A binder for this site on a GGDEF domain-containing protein from Pseudomonadota faced a mixed surface, in which strands and neighbouring helices presented hydrocarbon side chains, acidic groups and exposed backbone close together. Covering hydrocarbon releases water favorably, whereas covering a polar group costs energy unless it receives a new partner. The starting binder was a nanobody, and each trial made replacements in the best design so far, the incumbent. All structures and outcomes were computed rather than measured, and real binding may differ.

Target sequence: RELARSRRLGSPMCLALLDLDNFKALNDRVGHAGGDAALVHLAQVTREVMRPQDLLARYGGEEFVLVLPDTTVDSGVAAMTRLQRELTTRFFLQGTEKVLITFSAGVAQMQDTESSTDAIIRADKAMYLAKRS

Starting nanobody sequence: EVQLVESGGGLVQPGGSLRLSCAASGSTFGVISMAWYRQAPGKGRELVAGITIVGRTNYADSVKGRFTISRDNAKNTLYLQMNSLRPEDTAVYYCAFLKLDVYRLRTTDYWGQGTLVTVSS

This is the structural model for those sequences.
């Protein structure tokens, strides 16, 4: 209700999609248990960096969706950049191996007349382009 | 509220094929991801295949090349084409839809009741 009122009053909201880089290669190197640990690690670091009002959910096999209320597209991109930097300074252990992971992200600011699914489609396109670069 | 009903399960010989369907009723507004899971006796539920709202698919390694997930948006129906079936594919298969509600800042997983697939000679 408060979020719906904020949107009606023009408060910005961003959606972001994250996809763990090189997940197949990681599974091949450290096994499926290591890949599962990488997903848990990404989720844990993300929750530590995010605000209490932000929502994180698993979108696909190696993909996550974030909802960032009261966030412009520029602020959302900055948040993903900060998350990436934080993630690259935190390893997790799989056996004796220190593992670092990265992700690719796409950010879309919700438009007033747009559904969440339309915004997800735009964020997905941005994430796909980021993966190609 | 989304309601999911799976169909198409049954008994099939090794090497055979089955096509599972998952019919969705109710409002699918906000559904961003759909998937098939399976649960064999005495084991946990595992992801078999997923498809996102943009059509990107993912598969468990054990089924790649044999199973194909697809959807028909007009019919609100999710499919799983299963070819070259093996005894280890025997399980109850569940469809699941992930719905995102940005107004309430939550996700909801909807699950069907499951359809049994038995692969045996």
């Amino acid at each position: 209700r408060e979020l719906a009122r904020s949107r009606r009053l023009g408060s910005p909201m961003c959606l972001a999609l994250l996809d763990l880089d090189n997940f197949k290669a990681l599974n091949d190197r450290v096994g499926h248990a290591g890949g599962d640990a990488a997903l848990v690690h990404l989720a844990q670091v993300t929750r530590e960096v995010m605000r209490p009002q932000d929502l994180l959910a698993r979108y696909g096999g190696e993909e996550f969706v974030l909802v960032l209320p009261d966030t412009t597209v520029d602020s959302g991109v900055a948040a993903m950049t900060r998350l990436q930097r934080e993630l690259t300074t935190r390893f997790f252990l799989q056996g004796t191996e220190k593992v670092l992971i990265t992700f690719s992200a796409g950010v879309a600011q919700m438009q007033d007349t747009e559904s969440s699914t339309d915004a997800i489609i735009r964020a997905d396109k941005a994430m796909y382009l980021a993966k190609r670069s | 509220e989304v309601q999911l009903v799976e169909s198409g399960g049954g008994l099939v010989q090794p090497g055979g094929s089955l096509r599972l369907s998952c019919a969705a009723s109710g409002s699918t507004f906000g559904v961003i991801s759909m998937a098939w899971y399976r649960q064999a006796p005495g084991k946990g539920r595992e992801l078999v295949a997923g498809i996102t709202i943009v059509g990107r698919t993912n598969y468990a390694d054990s089924v790649k090349g044999r199973f194909t997930i697809s959807r028909d948006n007009a019919k609100n129906t999710l499919y799983l084409q299963m070819n070259s079936l093996r005894p280890e594919d025997t399980a109850v298969y569940y469809c699941a839809f992930l719905k995102l509600d940005v107004y309430r800042l939550r996700t909801t997983d909807y699950w069907g009741q499951g359809t049994l697939v038995t692969v045996s000679s």

The first trial changed the binder's CDR3 loop by L100M+Y103F+L105F. Leu100 had touched the target's Val67, Tyr103 its Ala4, and Leu105 its Val67 and Pro69. What followed was a large impairment of predicted binding. The variant could not be placed reliably on the target. All three new side chains were hydrophobic, so shape may have mattered, but no single replacement could be blamed.

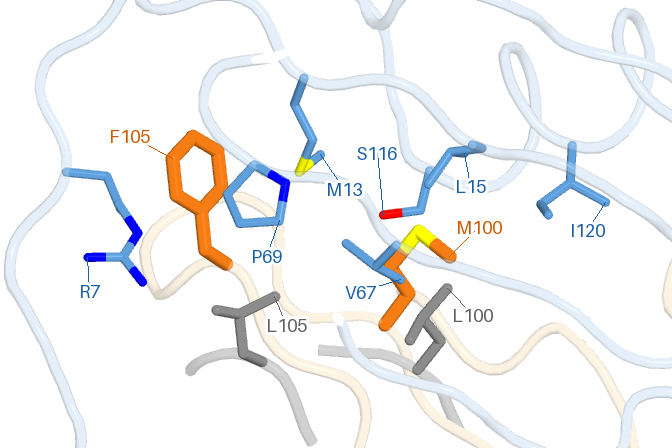
L105F and L100M are shown near target Leu15, Val67 and Pro69, with old side chains gray, new ones orange and target residues blue. Here and below, any dashes link polar atoms that lie close in one sampled model; the text goes by what most predictions agree on, which may be fewer bonds.

The second trial, I53Q+L105D, altered the same Leu105 along with Ile53 in CDR2, which had grazed target Tyr59, Thr117, Ile120 and Ile121. The variant's predicted affinity decreased sharply, and no dependable complex emerged. A carboxylate would plausibly be costly against nonpolar Val67 and Pro69 of the target, although the glutamine may have contributed.

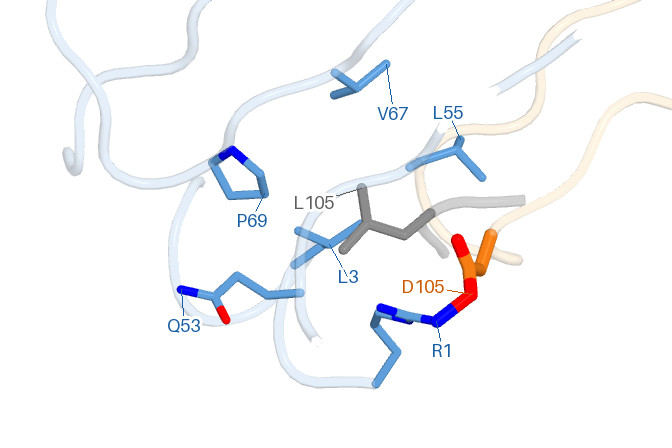
L105D is shown with target Leu55, Val67 and Pro69.

Next came Y103R+T107V. Binder Tyr103 had rested against target Ala4, and Thr107 against the target's strand residues Leu55 and Ala57. This variant outperformed the incumbent in modelled binding and took its place. Arg103 formed a backbone-to-backbone hydrogen bond with target Arg7, while Val107 kept the threonine's partners. Binder Leu100 left Val67 for target Leu15 and Ser116, bonding to the latter through its backbone. Valine has a methyl where threonine has a hydroxyl, which probably suited the nonpolar patch, but the two replacements were not tested separately.

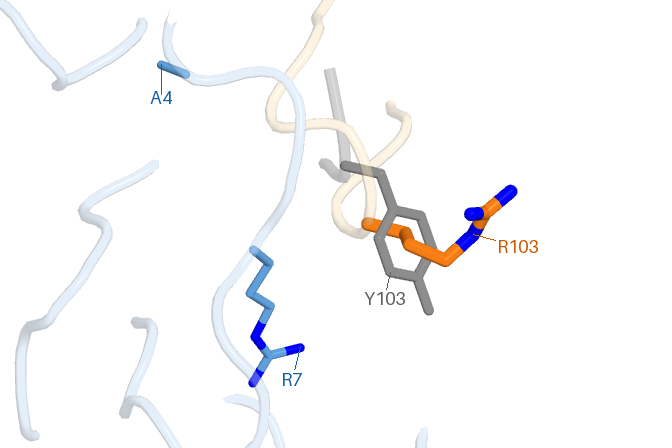
Y103R is shown with target Ala4 and Arg7.

The fourth trial made S33D+L100I. Ser33 in CDR1 had hydrogen-bonded to the backbone of target Tyr59, and Leu100 had lain against target Leu15, Ser116 and Ile120. The binder was predicted to be far looser than the incumbent, and its position was uncertain. Aspartate cannot donate a hydrogen bond as serine does, and isoleucine branches closer to the backbone than leucine, so either could have spoiled the fit.

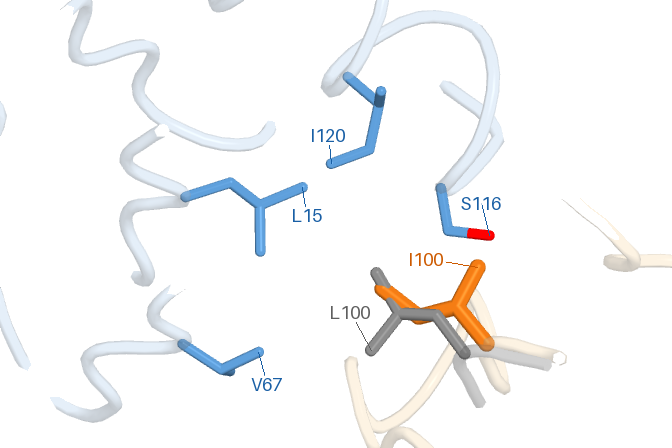
L100I is overlaid on the earlier pose, with target Leu15, Val67, Ser116 and Ile120.

The single replacement L98K altered a CDR3 leucine that had contacted target Ala57. Following it, the binder was expected to bind more tightly, and it became the incumbent. Lys98 only brushed target Arg58. Elsewhere, binder Arg56 gained packing against target Glu63, and Leu100 traded target Ile120 for Val67, while Ser33 lost its packing against target Tyr59 and Arg103 its bond to target Arg7. The gain belonged to the lysine, but these mixed changes did not clearly explain it.

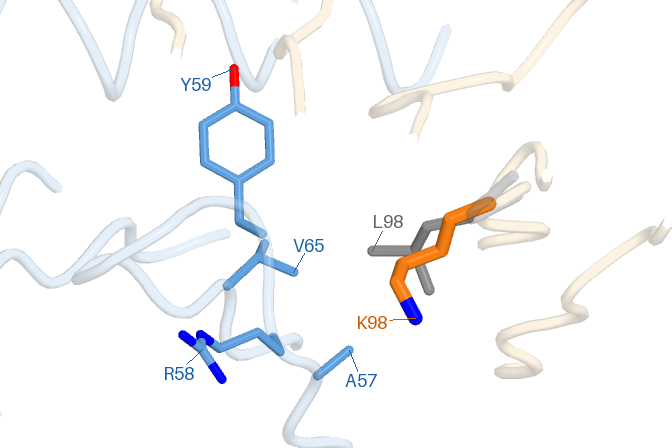
L98K is shown with target Ala57, Arg58, Tyr59 and Val65.

In the sixth trial, I53V shortened a binder side chain that now leaned on target Thr117. Predicted binding was roughly preserved, and the incumbent stayed. Val53 touched both Thr117 and Tyr59 of the target, suggesting that a slightly smaller branched hydrocarbon could do the same work.

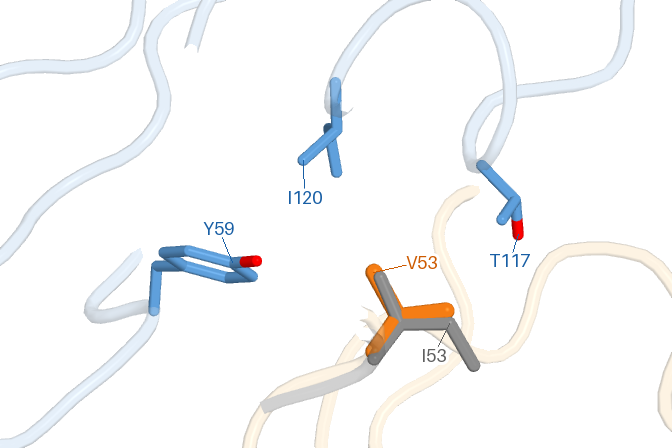
I53V is shown with target Tyr59, Thr117 and Ile120.

The binder was then changed by V31I+D109T. Val31 had skimmed target Thr117, and Asp109 had no lasting partner on the target. There was essentially no net effect on computed binding, so the pair was not kept. The new residues were as peripheral as the old, and an added hydrogen bond from binder Lys98 to the backbone of target Arg58 brought no evident advantage.

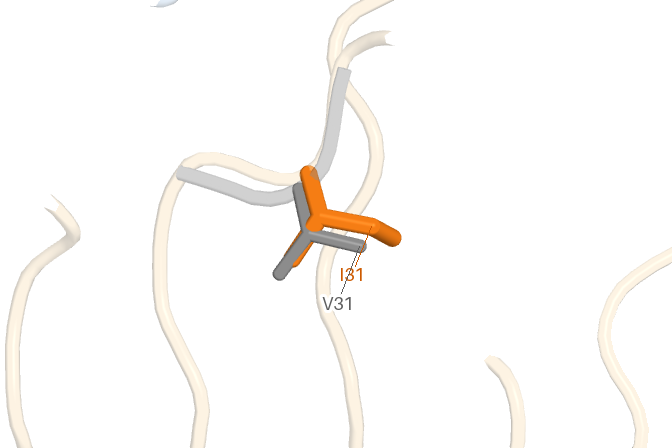
V31I is shown, with no target residue near enough to draw.

The eighth trial combined F29S+V31I+R104G. Binder Phe29 and Arg104 had made no persistent contact with the target, and Val31 only its glancing one with Thr117. The variant's predicted affinity increased, and all three replacements were carried forward. The new residues engaged the target no more than before, but binder Leu100 regained target Ile120, and binder Val102 gained contact with target Leu15 and a backbone hydrogen bond to Ser116. The benefit was probably indirect, perhaps through the way the loops settled. Because V31I had brought no gain in the preceding pair, the other two were the likelier contributors.

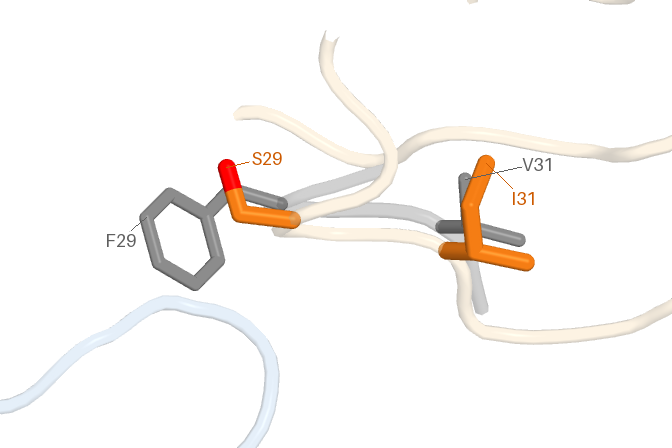
V31I and F29S are shown, with no target residue near enough to draw.

In G30R+L100N, both original binder residues had used their backbones for hydrogen bonds, Gly30 to target Thr117 and Leu100 to target Ser116. The leucine had also covered target Ile120. This variant fell far short of the incumbent in predicted binding and had no well-defined placement. Arginine may have crowded a close approach to the helix, or asparagine may have put a polar amide against hydrocarbon.

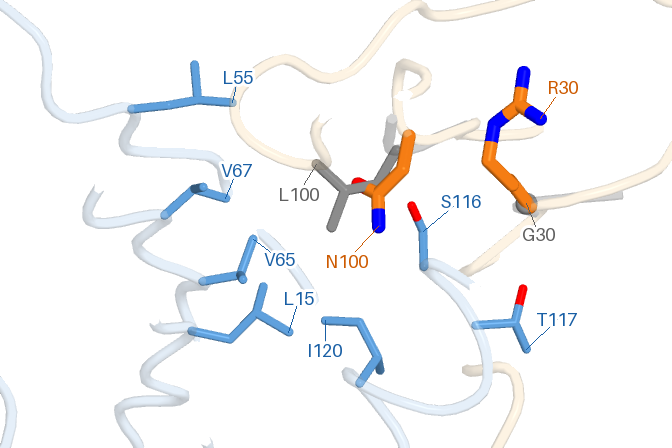
L100N and G30R are overlaid on the earlier pose, with target Ser116, Thr117 and Ile120.

The tenth trial, L100N+R103N+R106K, changed that leucine together with two CDR3 arginines. Arg103 had lain along target Met110 and bonded to the backbone of Gln111 and Asp112, whereas Arg106 had scarcely reached target Leu55. The prediction was for a much looser binder, with no trustworthy geometry. Two losses sharing L100N cast suspicion on it, although removing the reach of Arg103 could also have hurt.

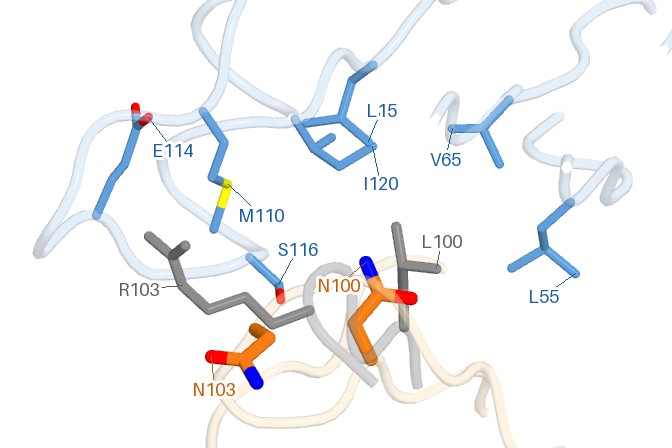
R103N and L100N are overlaid on the earlier pose, with target Met110, Ser116 and Ile120.

The eleventh trial made I53W+R56K+L105F. Binder Ile53 had touched target Thr117, Arg56 had formed salt bridges with target Glu63 and Asp124, and Leu105 had covered target Val67 and Pro69. After these replacements, the binder was expected to bind far less tightly, and its contacts could not be assigned. The aromatic rings may have been too bulky, and lysine, though still positive, lacks the broad guanidinium group that helps arginine span two carboxylates.

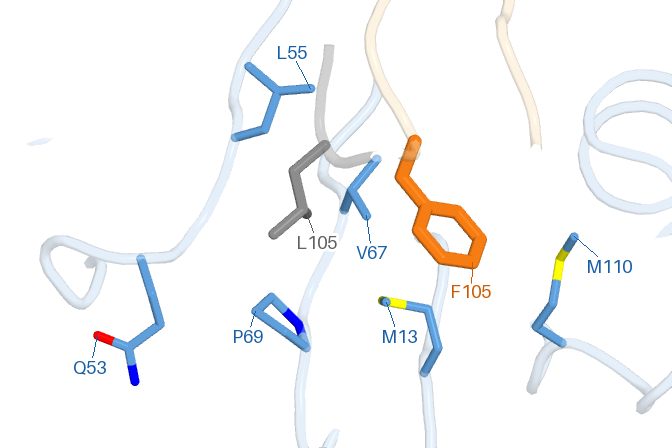
L105F is overlaid on the earlier pose, with target Leu55, Val67 and Pro69.

The next trial, I32V+T52S+R56D, reversed the charge of that bridging arginine and trimmed two binder residues that had touched target Tyr59, with Ile32 also reaching Ile120. Modelled binding was impaired. The nanobody adopted a different pose, with Val32 against target Thr88 and Ser52 bonded to the backbone of target Thr89. Asp56 met target Arg90 and Phe91 and formed a salt bridge with the target's own Lys98. Repulsion from the acidic pair may have disfavored the original site, and the new contacts apparently did not compensate.

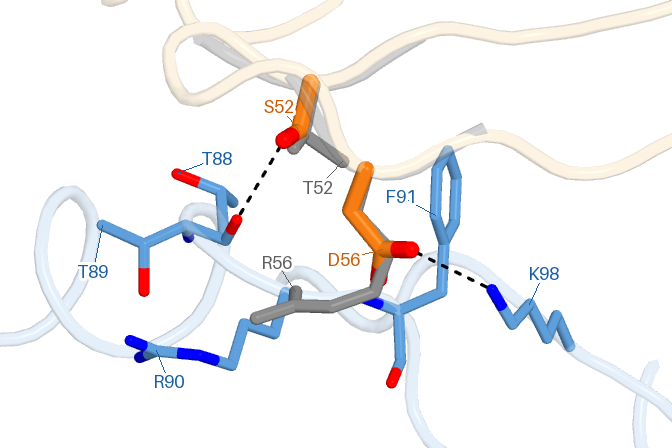
R56D and T52S are shown with target Thr89, Arg90, Phe91 and Lys98, the old binder laid onto the new pose.

The binder was next changed by I31F+I32N+V54I. Ile31 had grazed target Thr117, Ile32 had sat against target Tyr59 and Ile120, and Val54 against target Asp124. A large impairment of predicted binding followed. Phe31 reached target Tyr59, Val65, Ser116 and Ile120, Asn32 hardly met Tyr59, and Ile54 kept Asp124. In CDR3, Val102 gained target Val67 but lost its bond to Ser116, while Leu100 and Val107 lost target Ile120 and Ala57, respectively. The ring's contacts seemingly could not repay the loss of Ile32 and the disturbance of CDR3.

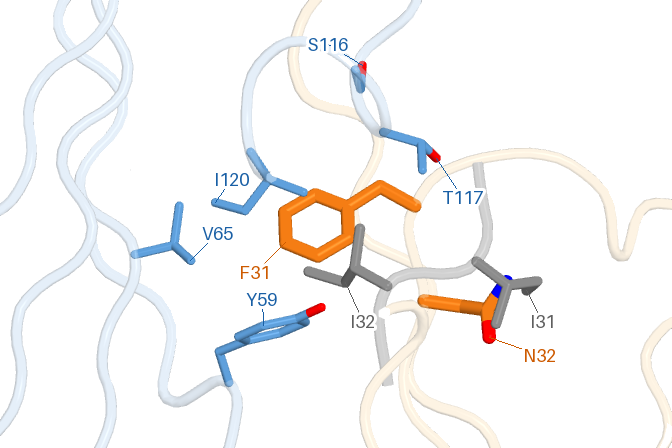
I31F and I32N are shown with target Tyr59, Val65, Ser116 and Ile120.

The fourteenth trial made I53E alone, at the binder position resting on target Thr117. Predicted affinity decreased greatly, and no reliable arrangement was found. Since valine had been tolerated, while combinations containing glutamine or tryptophan had fared badly, this position probably favored a modest hydrocarbon. Glutamate would have had to shed water near the target's Ile120 and Ile121.

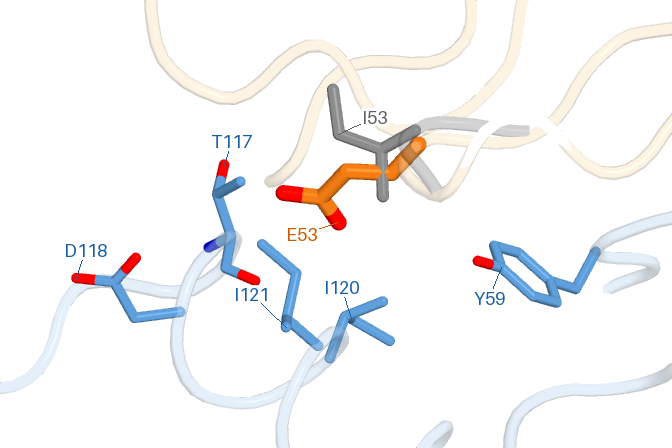
I53E is overlaid on the earlier pose, with target Thr117, Asp118, Ile120 and Ile121.

In S33T+D101A, binder Ser33 had bonded to the backbone of target Tyr59, and Asp101 had lightly touched target Ser116. The variant underperformed the incumbent in computed binding. Thr33 kept the hydrogen bond, but Ala101 had no stable contact, and binder Leu100 lost target Ile120. Either the added methyl or the missing carboxylate may have shifted CDR3.

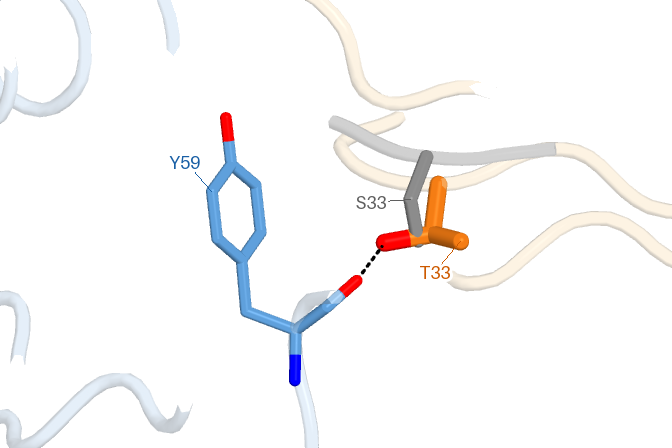
S33T is shown with target Tyr59.

The sixteenth trial made R56Q+V102T. Binder Arg56 had bridged target Glu63 and Asp124, and Val102 had nestled among target Met13, Leu15, Met110 and Ser116. The binder was predicted to be far looser than the incumbent and could not be positioned with confidence. Glutamine removed a complementary charge, and threonine brought a hydroxyl to a largely nonpolar cluster, so either might account for the loss.

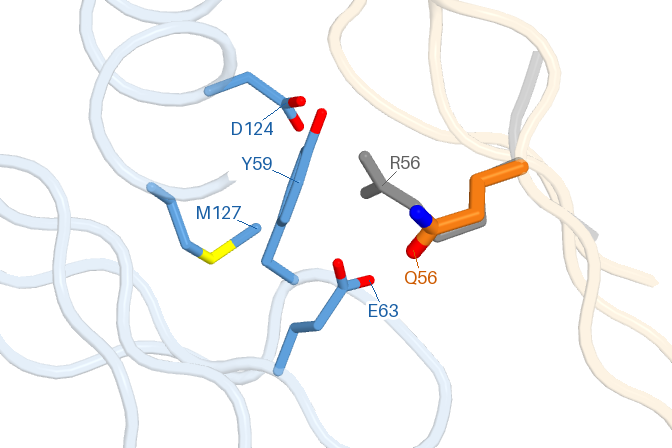
R56Q is overlaid on the earlier pose, with target Tyr59, Glu63, Asp124 and Met127.

The best design was therefore the incumbent from the eighth trial, carrying F29S+V31I+L98K+Y103R+R104G+T107V. Its predicted binding was far better than that of the starting nanobody, and its interface was modelled with confidence.

Final nanobody sequence: EVQLVESGGGLVQPGGSLRLSCAASGSTSGIISMAWYRQAPGKGRELVAGITIVGRTNYADSVKGRFTISRDNAKNTLYLQMNSLRPEDTAVYYCAFKKLDVRGLRVTDYWGQGTLVTVSS

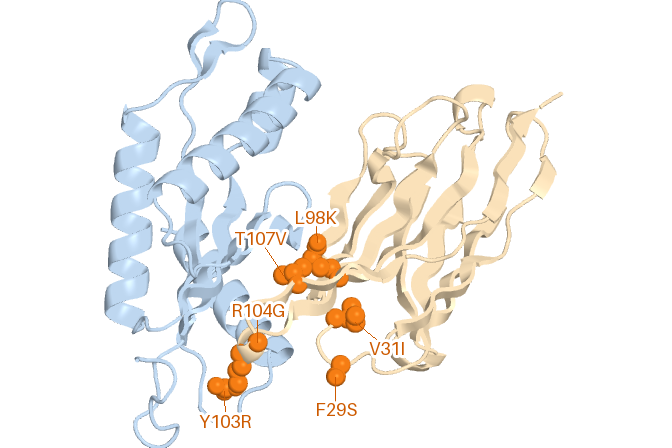
The whole final complex is shown with the target pale blue, the binder pale orange and side chains that differ from the start as orange spheres.

For this target, the predictions favored moderately sized aliphatic side chains over the nonpolar surface: binder Ile32 against target Tyr59 and Ile120, Leu100 against Ile120, Val102 among Met13, Leu15 and Met110, Leu105 against Val67 and Pro69, and Val107 against Leu55 and Ala57. Binder position 53 accepted isoleucine or valine, and position 98 preferred lysine to leucine. The favored polar contacts joined binder Arg56 to target Glu63 and Asp124, binder Ser33 and Arg103 to the target's backbone, and the backbone of binder Gly30, Leu100 and Val102 to target Thr117 or Ser116. Loop residues outside the contact surface also appeared worth varying. The predictions disfavored glutamate at binder position 53 and, on the weaker evidence of combined replacements, polar side chains at the other aliphatic contacts, aromatic rings at 31, 53 or 105, reshaping of Leu100, and loss of Arg56.